# Fitting an antibody to a basic site on a Solirubrobacterales autotransporter

How does an antibody grip a surface where arginines and lysines lie beside hydrophobic patches? The charges invite acidic partners, but burying a charge costs water, and the patches call for close packing. That was the problem at this site on a Solirubrobacterales autotransporter. Every structure and outcome here was computed, not measured at the bench.

The target sequence: MATSSATATGRDRPVKEHVDLVLVKKSGMTKFEHKGRATGTVAGTVRSRITLTHSVVLKGTVTITTAAGAVRMTVDGRARSLGLRTKFTGKATIAGGTGRYAKATGVGRFTGVVNRDTWHATIDATGTYRY

The starting antibody Fv: VH: EVQLVESGGGLVQPDGSLRLSCAVSGYSITGEAFWNWIRQAPGKGLEWVASVDSDGETDYNPSVKGRITISRDDSKNTFYLQMNSLRAEDTAVYYCARGVFISESLAFDVWGQGTLVTVSS VL: DIQLTQSPSSLSASVGDRVTITCRASQSLNSVDINELNWYQQKPGKAPKLLIYAASNLQSGVPSRFSGSGSGTDFTLTISSLQPEDFATYYCQQQYSFPATFGQGTKVEIK

Here is the predicted structure of the unmutated complex.
């Protein structure tokens, strides 16, 4: 069957996410792996691998896994403060997916806060995507 | 008022060693800042050399090729630059500087007056 | 490393003149709507002094005749009416990427 929904093709859709992350693995002050949960438009479990360079530059990958498929994103961000609760901001770009999200594309912006004792983080993101 | 004062400069022989100090007053070295060394060769521009942050993480300009170590002593509110295997191109005025976020952007907002290091040939 | 190229390398001007200095980056310095470029003033024998941060924001205590503009790769420092104390060398500096780098400087001299 070749019929597709008008809302599922041909236009960007808004996305809003809240993510809570708990540290799973840390290599010095430069490499971090997290697990967590995303709520909002794409809800599911989250895994991340983050490289922090010079205590400021953040790069990495984030995967949200849902019952309908997974979305894999690249992230590029920066610290915007120092101290126990460090703010960071950045951009996320869909880099691939599975199932429902196999052909997904999209971009977003995020703001988060990391606790520098535990490296737990909370992130809020908005953007657009299609799948 | 935050002040940074460098000391330890002077004349040194090639392949020698020197330790520079930056005494910080009016602000805790453990505060929310990056502590930097920036140098300026005679008649030349500015080159960032190294930094250490509040977590003790250090970063170095690749140009200093592992000959330089930044460190800090929180009990003395002071940070240091250890320079080894000194060469003529290391001749410069060495400034210490505080890096801070100002409205979410990093800048070097307070500088010392500099200390001259001369490597004789 | 991000290269910053200032233009001109030097200039001569009179008190009261409008002075414009440019800085071109080898790649964009924009990070989520913040341009990570700063401007410093350095007088002979003195340490640099921060003038402008994030391309266009005036540091506390800096006279309003100084202003910054630009985004991405092209940035400008403007002195609207040059004063005797403004004869100095001006440096742009990027904080977007490691290592932090400076432009080669622009020397502003008395005509």
């Amino acid at each position: 069957m070749a019929t597709s929904s008008a809302t599922a093709t041909g236009r960007d859709r808004p996305v809003k996410e809240h993510v809570d992350l708990v540290l799973v693995k840390k290599s010095g002050m430069t490499k971090f792996e997290h697990k967590g949960r995303a709520t909002g438009t794409v809800a599911g479990t989250v895994r991340s691998r983050i490289t922090l360079t010079h205590s400021v530059v953040l790069k990495g990958t984030v995967t949200i896994t849902t019952a309908a498929g997974a979305v894999r994103m690249t992230v590029d961000g920066r610290a915007r403060s120092l101290g126990l609760r460090t703010k960071f901001t950045g951009k996320a770009t869909i880099a691939g997916g599975t199932g429902r999200y196999a052909k997904a594309t999209g971009v977003g912006r995020f703001t988060g806060v990391v606790n520098r004792d535990t490296w737990h983080a909370t992130i809020d993101a908005t953007g657009t995507y299609r799948y | 008022e935050v002040q940074l004062v460098e000391s330890g400069g002077g004349l040194v022989q090639p392949d020698g060693s020197l330790r520079l100090s930056c005494a910080v007053s009016g602000y805790s070295i453990t505060g929310e800042a990056f502590w930097n060394w920036i140098r300026q060769a005679p008649g030349k521009g500015l080159e960032w050399v190294a930094s250490v942050d509040s977590d003790g993480e250090t970063d170095y300009n690749p140009s200093v090729k592992g000959r330089i170590t930044i460190s800090r002593d929180d009990s003395k509110n002071t940070f240091y630059l250890q320079m080894n295997s000194l060469r003529a191109e290391d001749t410069a005025v060495y400034y210490c500087a505080r890096g801070v976020f100002i409205s979410e952007s990093l800048a070097f907002d307070v500088w010392g007056q500099g200390t001259l290091v001369t490597v004789s040939s | 490393d991000i290269q910053l190229t200032q233009s001109p390398s030097s200039l001569s001007a009179s008190v009261g003149d409008r002075v414009t200095i440019t800085c071109r980056a080898s790649q964009s310095l924009n990070s989520v709507d913040i341009n990570e470029l700063n401007w410093y003033q350095q007088k002979p024998g003195k340490a640099p002094k921060l003038l402008i941060y994030a391309a266009s924001n005036l540091q506390s205590g800096v006279p309003s005749r100084f202003s910054g503009s630009g985004s991405g790769t092209d940035f400008t420092l403007t002195i609207s009416s040059l004063q005797p104390e403004d004869f100095a060398t001006y440096y742009c500096q990027q904080q977007y990427s490691f290592p932090a780098t400076f432009g080669q400087g622009t020397k502003v001299e008395i005509k």

Numbering runs sequentially along each chain. Antibody residues carry HC (heavy chain) or LC (light chain), and unlabelled residues are the target's. Each design was built on and compared with the reference, the best design so far.

## HC F101L/L106M and LC E36K

HC F101, in CDR-H3, lay against A79 through L82, HC L106 grazed V56, and LC E36 formed salt bridges with R78 and R80. After these substitutions, the antibody was predicted to bind far more loosely. No reliable pose emerged. Lysine facing arginines was a plausible cause, but so was losing the ring.

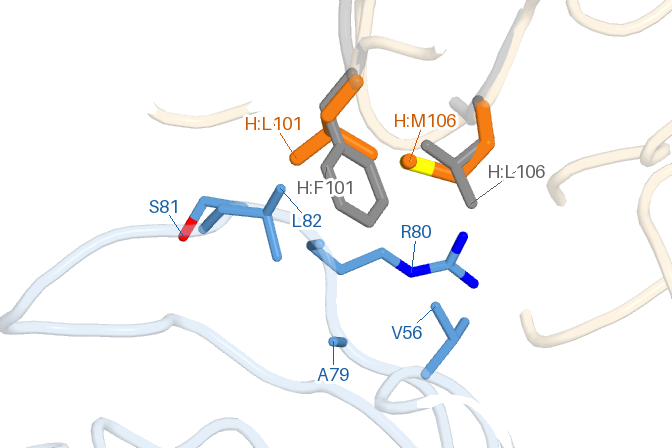
HC F101L/L106M overlaid on the earlier pose near V56 and A79–L82, with old side chains gray, new ones orange and target residues blue. Throughout, dashed lines are the polar contacts of just the one model drawn; the text follows the consensus of the predictions, so the two can differ.

## HC D55E

HC D55, in CDR-H2, touched M29 and paired with R116. In the glutamate variant, predicted recognition was much poorer. The longer acid only brushed R116, and HC F34 lost contact with S55, changes that hardly explained so large a drop.

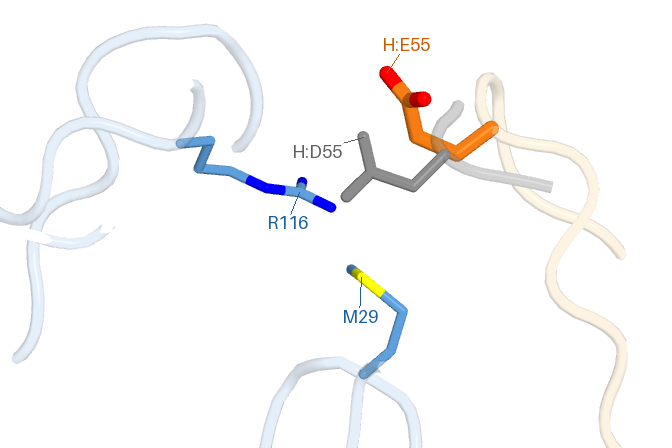
HC D55E beside M29 and R116.

## HC D55E/E57Q/E104D

HC D55 and HC E57 both touched M29, while HC E104 met R80 and K87. So, this variant versus the reference: weaker predicted binding. HC E55 again scarcely reached R116, and HC Q57 stayed on M29. HC D104 kept the backbone hydrogen bond to R80 and the K87 salt bridge, but no longer packed against K87. No substitution could be singled out.

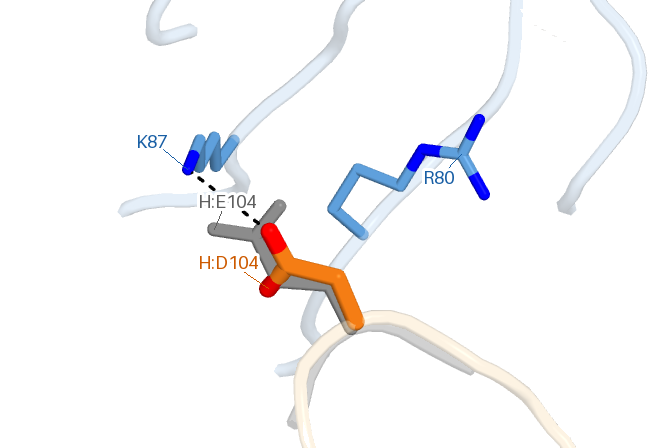
HC E104D beside R80 and K87.

## HC D55E/D59E/E104D

Two of those substitutions returned, joined by one at HC D59, which hydrogen-bonded to H54. Modelled with the target, this variant seemed a stronger binder and became the reference. HC E55 now paired with R116. HC E59 touched H54 without the hydrogen bond, while HC S51 gained one and HC F34 also reached H54. Better packing around the histidine may have helped, though the substitutions shared the credit.

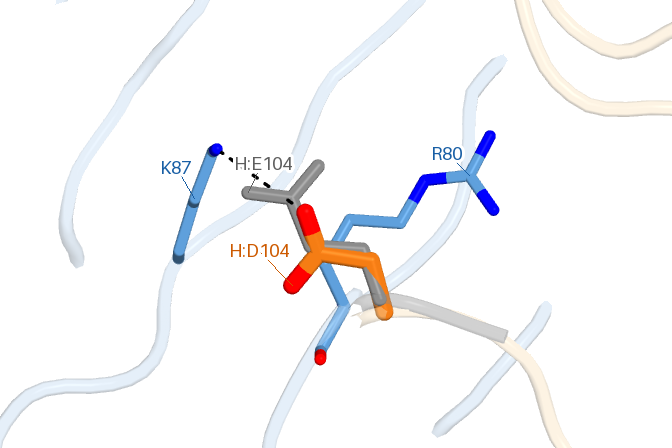
HC E104D with R80 and K87.

## LC V32R

LC V32, in CDR-L1, rested on T89, G90 and K91. After the substitution, the antibody was expected to bind much more loosely. No dependable pose was found, perhaps because a long cation suited a spot near K91 and R109 poorly.

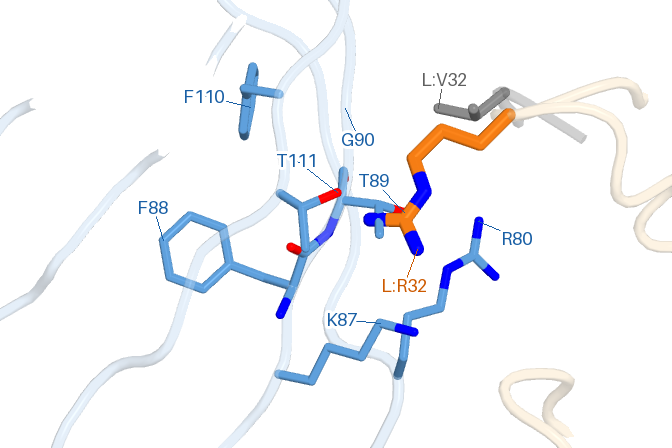
LC V32R overlaid on the earlier pose near R80, K87 and T89–G90.

## HC E59P

HC E59 leaned on H54. In the proline variant, computed recognition was far poorer, and the complex was uncertain. Proline removes a backbone NH and restricts the chain, so it may have distorted this edge of CDR-H2.

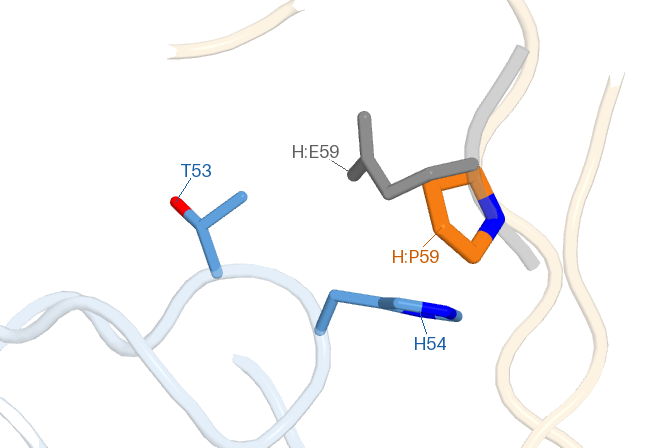
HC E59P overlaid on the earlier pose near T53 and H54.

## HC T58L/F101I and LC Y96L

HC T58 grazed H54, HC F101 covered A79 through L82, and LC Y96 made a backbone hydrogen bond to R78. So, this variant versus the reference: much weaker predicted binding. It had no convincing pose. Losing the HC F101 ring was again a suspect, but was not isolated.

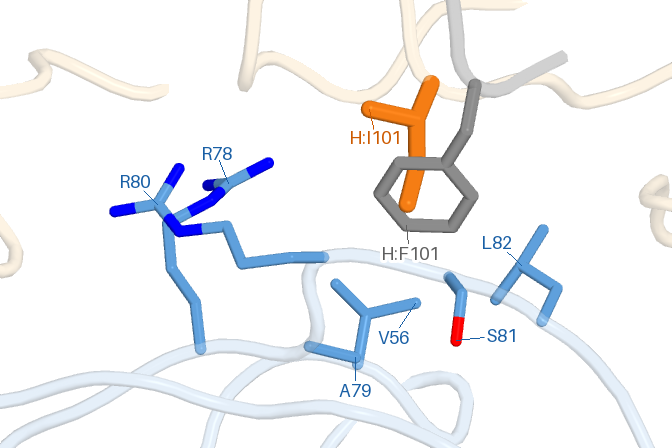
HC F101I near V56 and R78–L82.

## HC F101W

This time HC F101, on that same stretch, changed alone. The modelled tryptophan variant seemed a far weaker binder, with no trustworthy pose. Aromaticity was apparently not enough, and the larger ring may not have fitted.

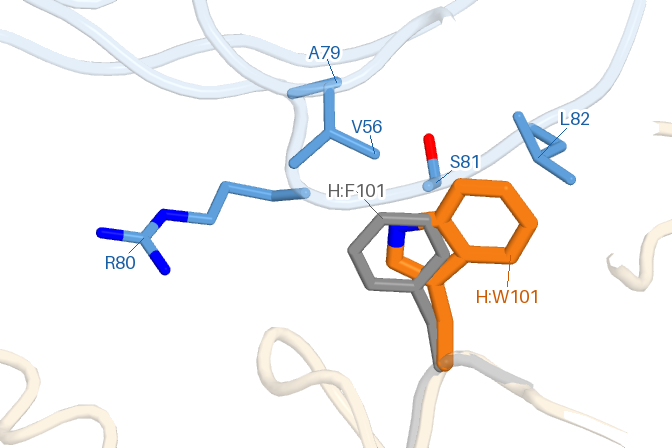
HC F101W overlaid on the earlier pose near V56 and A79–L82.

## LC S31M

LC S31 hydrogen-bonded to R80 through both backbone and side chain. After the substitution, the antibody was predicted to bind more tightly, making this the reference. Methionine kept the backbone bond and spread across D76, G77, R78, G90 and K91, while LC N30 gained a backbone bond to K91. Glycines leave strand surface exposed, and covering it probably outweighed the lost hydroxyl.

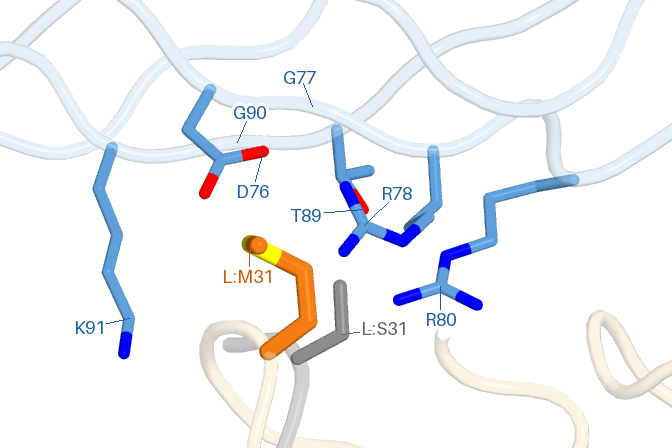
LC S31M among D76–R78, R80 and T89–K91.

## LC F98N

LC F98, in CDR-L3, packed against H54, V56 and V57. In the asparagine variant, predicted recognition was much poorer. The small amide only skimmed T53 and H54, presumably leaving the valines uncovered.

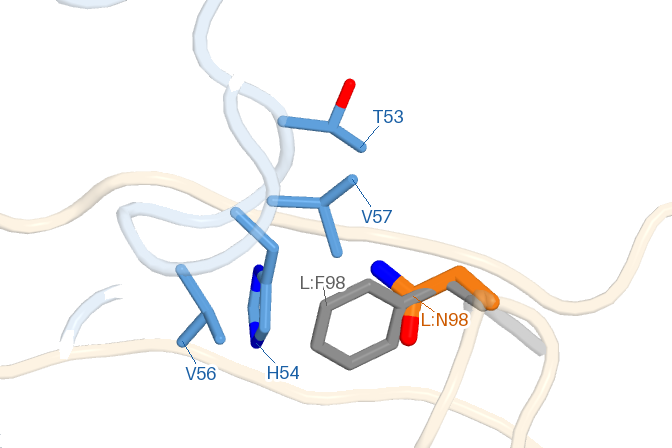
LC F98N near T53, H54, V56 and V57.

## HC A33T and LC Y96L/F98M

HC A33 grazed L82, LC Y96 held R78, and LC F98 covered H54 and the valines. So, this variant versus the reference: far weaker predicted binding. HC T33 and LC L96 preserved their contacts, but LC M98 hardly reached H54, and CDR-L1 lost some of its hold despite an LC E36 salt bridge to R78. Together with LC F98N, this suggested that the ring mattered.

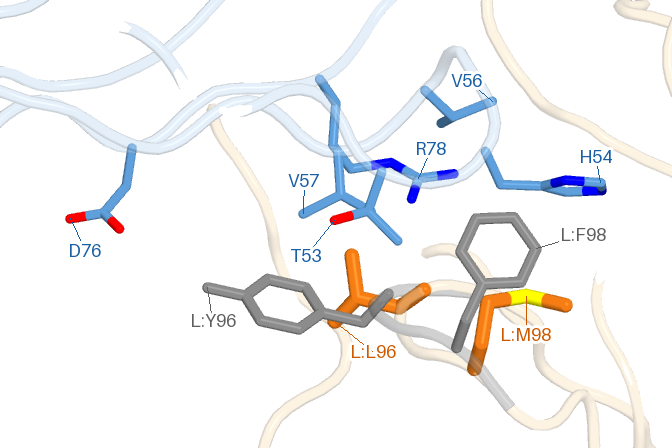
LC Y96L/F98M near H54, V56, V57 and R78.

## LC I34D

LC I34 lay against R80. Modelled in the complex, the aspartate variant seemed a weaker binder. It gained a salt bridge to R80, yet LC F98 lost V56. With other acids already nearby, the added charge may not have repaid the cost of shedding water.

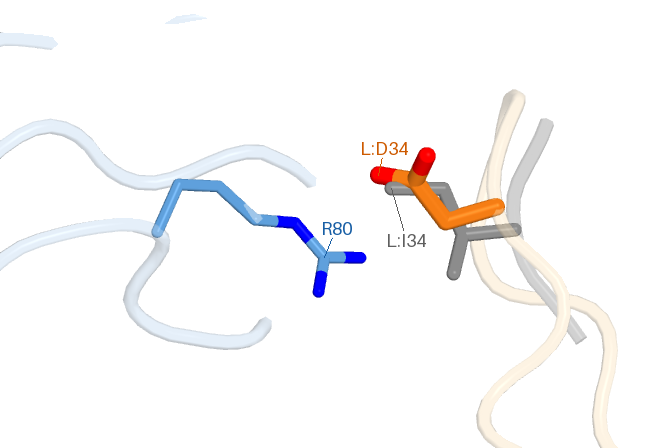
LC I34D beside R80.

## HC D53N/E57S/V100I

HC D53 touched H54 and hydrogen-bonded to S55, HC E57 touched M29, and HC V100 had no steady target contact. After these substitutions, the antibody was predicted to bind more tightly, and the design became the reference. HC N53 added a bond to the H54 backbone, HC S57 bonded to H54, and HC E55 to S55. HC I100 still made no steady contact. Neutral hydrogen-bond donors plausibly suited this loop better than clustered acids, though none was tested alone.

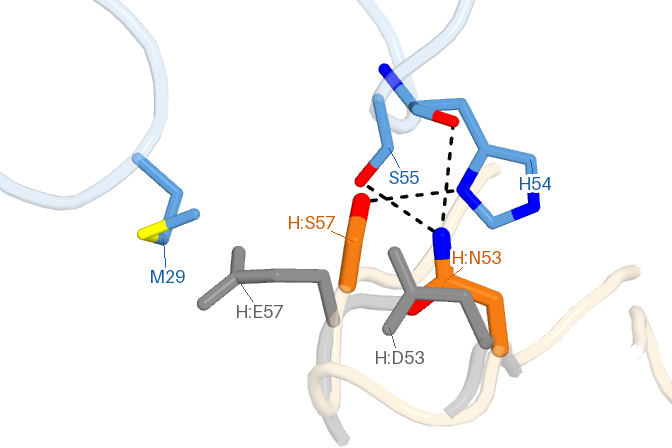
HC D53N/E57S near M29, H54 and S55.

## HC E55S

HC E55 touched M29, bonded to S55 and paired with R116. In the serine variant, predicted recognition about equalled that of the reference, which was retained. Serine kept only the S55 bond, so the salt bridge appeared dispensable in this setting.

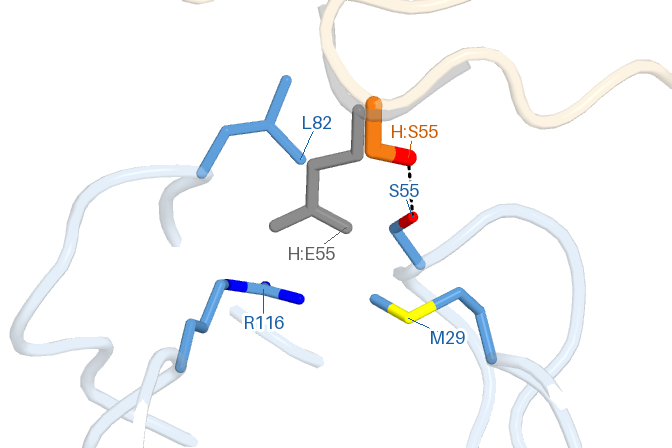
HC E55S near M29, S55, L82 and R116.

## HC F34N/S57N and LC V32A

HC F34 packed against H54, V56 and L82, HC S57 bonded to H54, and LC V32 touched G90 and R109. So, this variant versus the reference: weaker predicted binding. HC N34 kept only H54, HC N57 shifted its bond to S55, and LC A32 touched just T89. Reduced hydrophobic cover was a likely, though unisolated, cause.

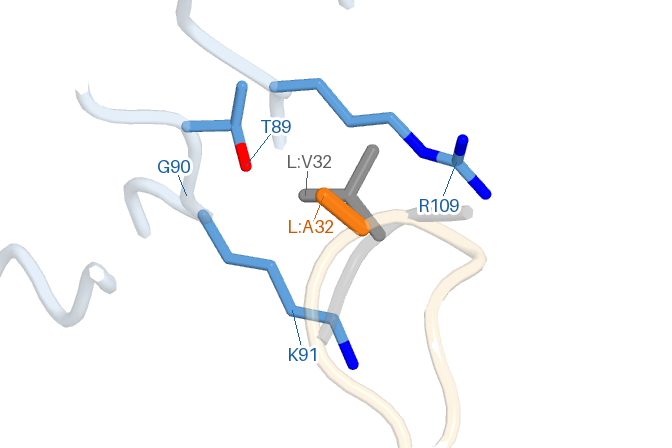
LC V32A near T89–K91 and R109.

## LC V32I

LC V32 sat on G90 and R109. Modelled with the target, the isoleucine variant seemed no different as a binder, and the reference stood. It added contact with K91, apparently tolerated without benefit.

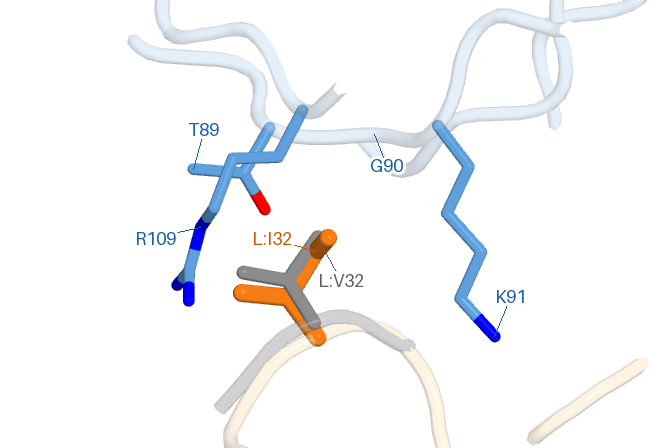
LC V32I near T89–K91 and R109.

## What the target asked of a binder

The best design carried HC D53N/D55E/E57S/D59E/V100I/E104D and LC S31M, and was predicted to bind far better than the start.

Its sequence: VH: EVQLVESGGGLVQPDGSLRLSCAVSGYSITGEAFWNWIRQAPGKGLEWVASVNSEGSTEYNPSVKGRITISRDDSKNTFYLQMNSLRAEDTAVYYCARGIFISDSLAFDVWGQGTLVTVSS VL: DIQLTQSPSSLSASVGDRVTITCRASQSLNMVDINELNWYQQKPGKAPKLLIYAASNLQSGVPSRFSGSGSGTDFTLTISSLQPEDFATYYCQQQYSFPATFGQGTKVEIK

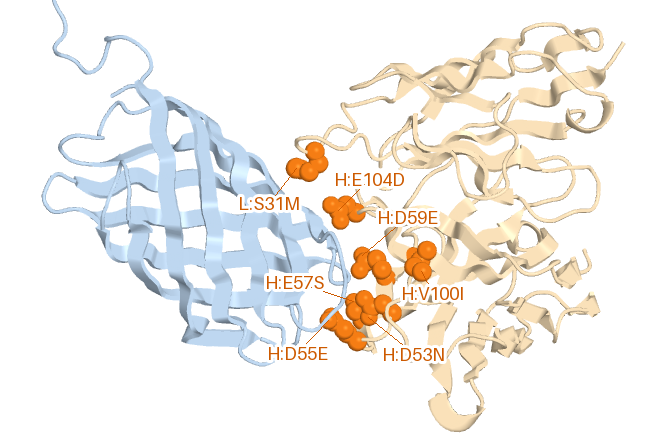
The final complex, target pale blue and antibody pale orange, with substituted side chains as orange spheres.

The predictions favored phenylalanine at HC 101 along A79 through L82, at LC 98 over V56 and V57, and, less certainly, at HC 34. They favored methionine at LC 31 across the strand glycines, valine or isoleucine at LC 32, and isoleucine against R80 at LC 34. Around H54 and S55, they leaned toward neutral hydrogen-bonding residues at HC 53 and HC 57.

The preferred design kept acids at HC 104, LC 33 and LC 36, facing K87, R109 and R80 respectively, while HC 55 accepted serine. The predictions argued against replacing the phenylalanines, putting cations into CDR-L1 or proline at HC 59, and trading a hydrophobic contact for one more salt bridge.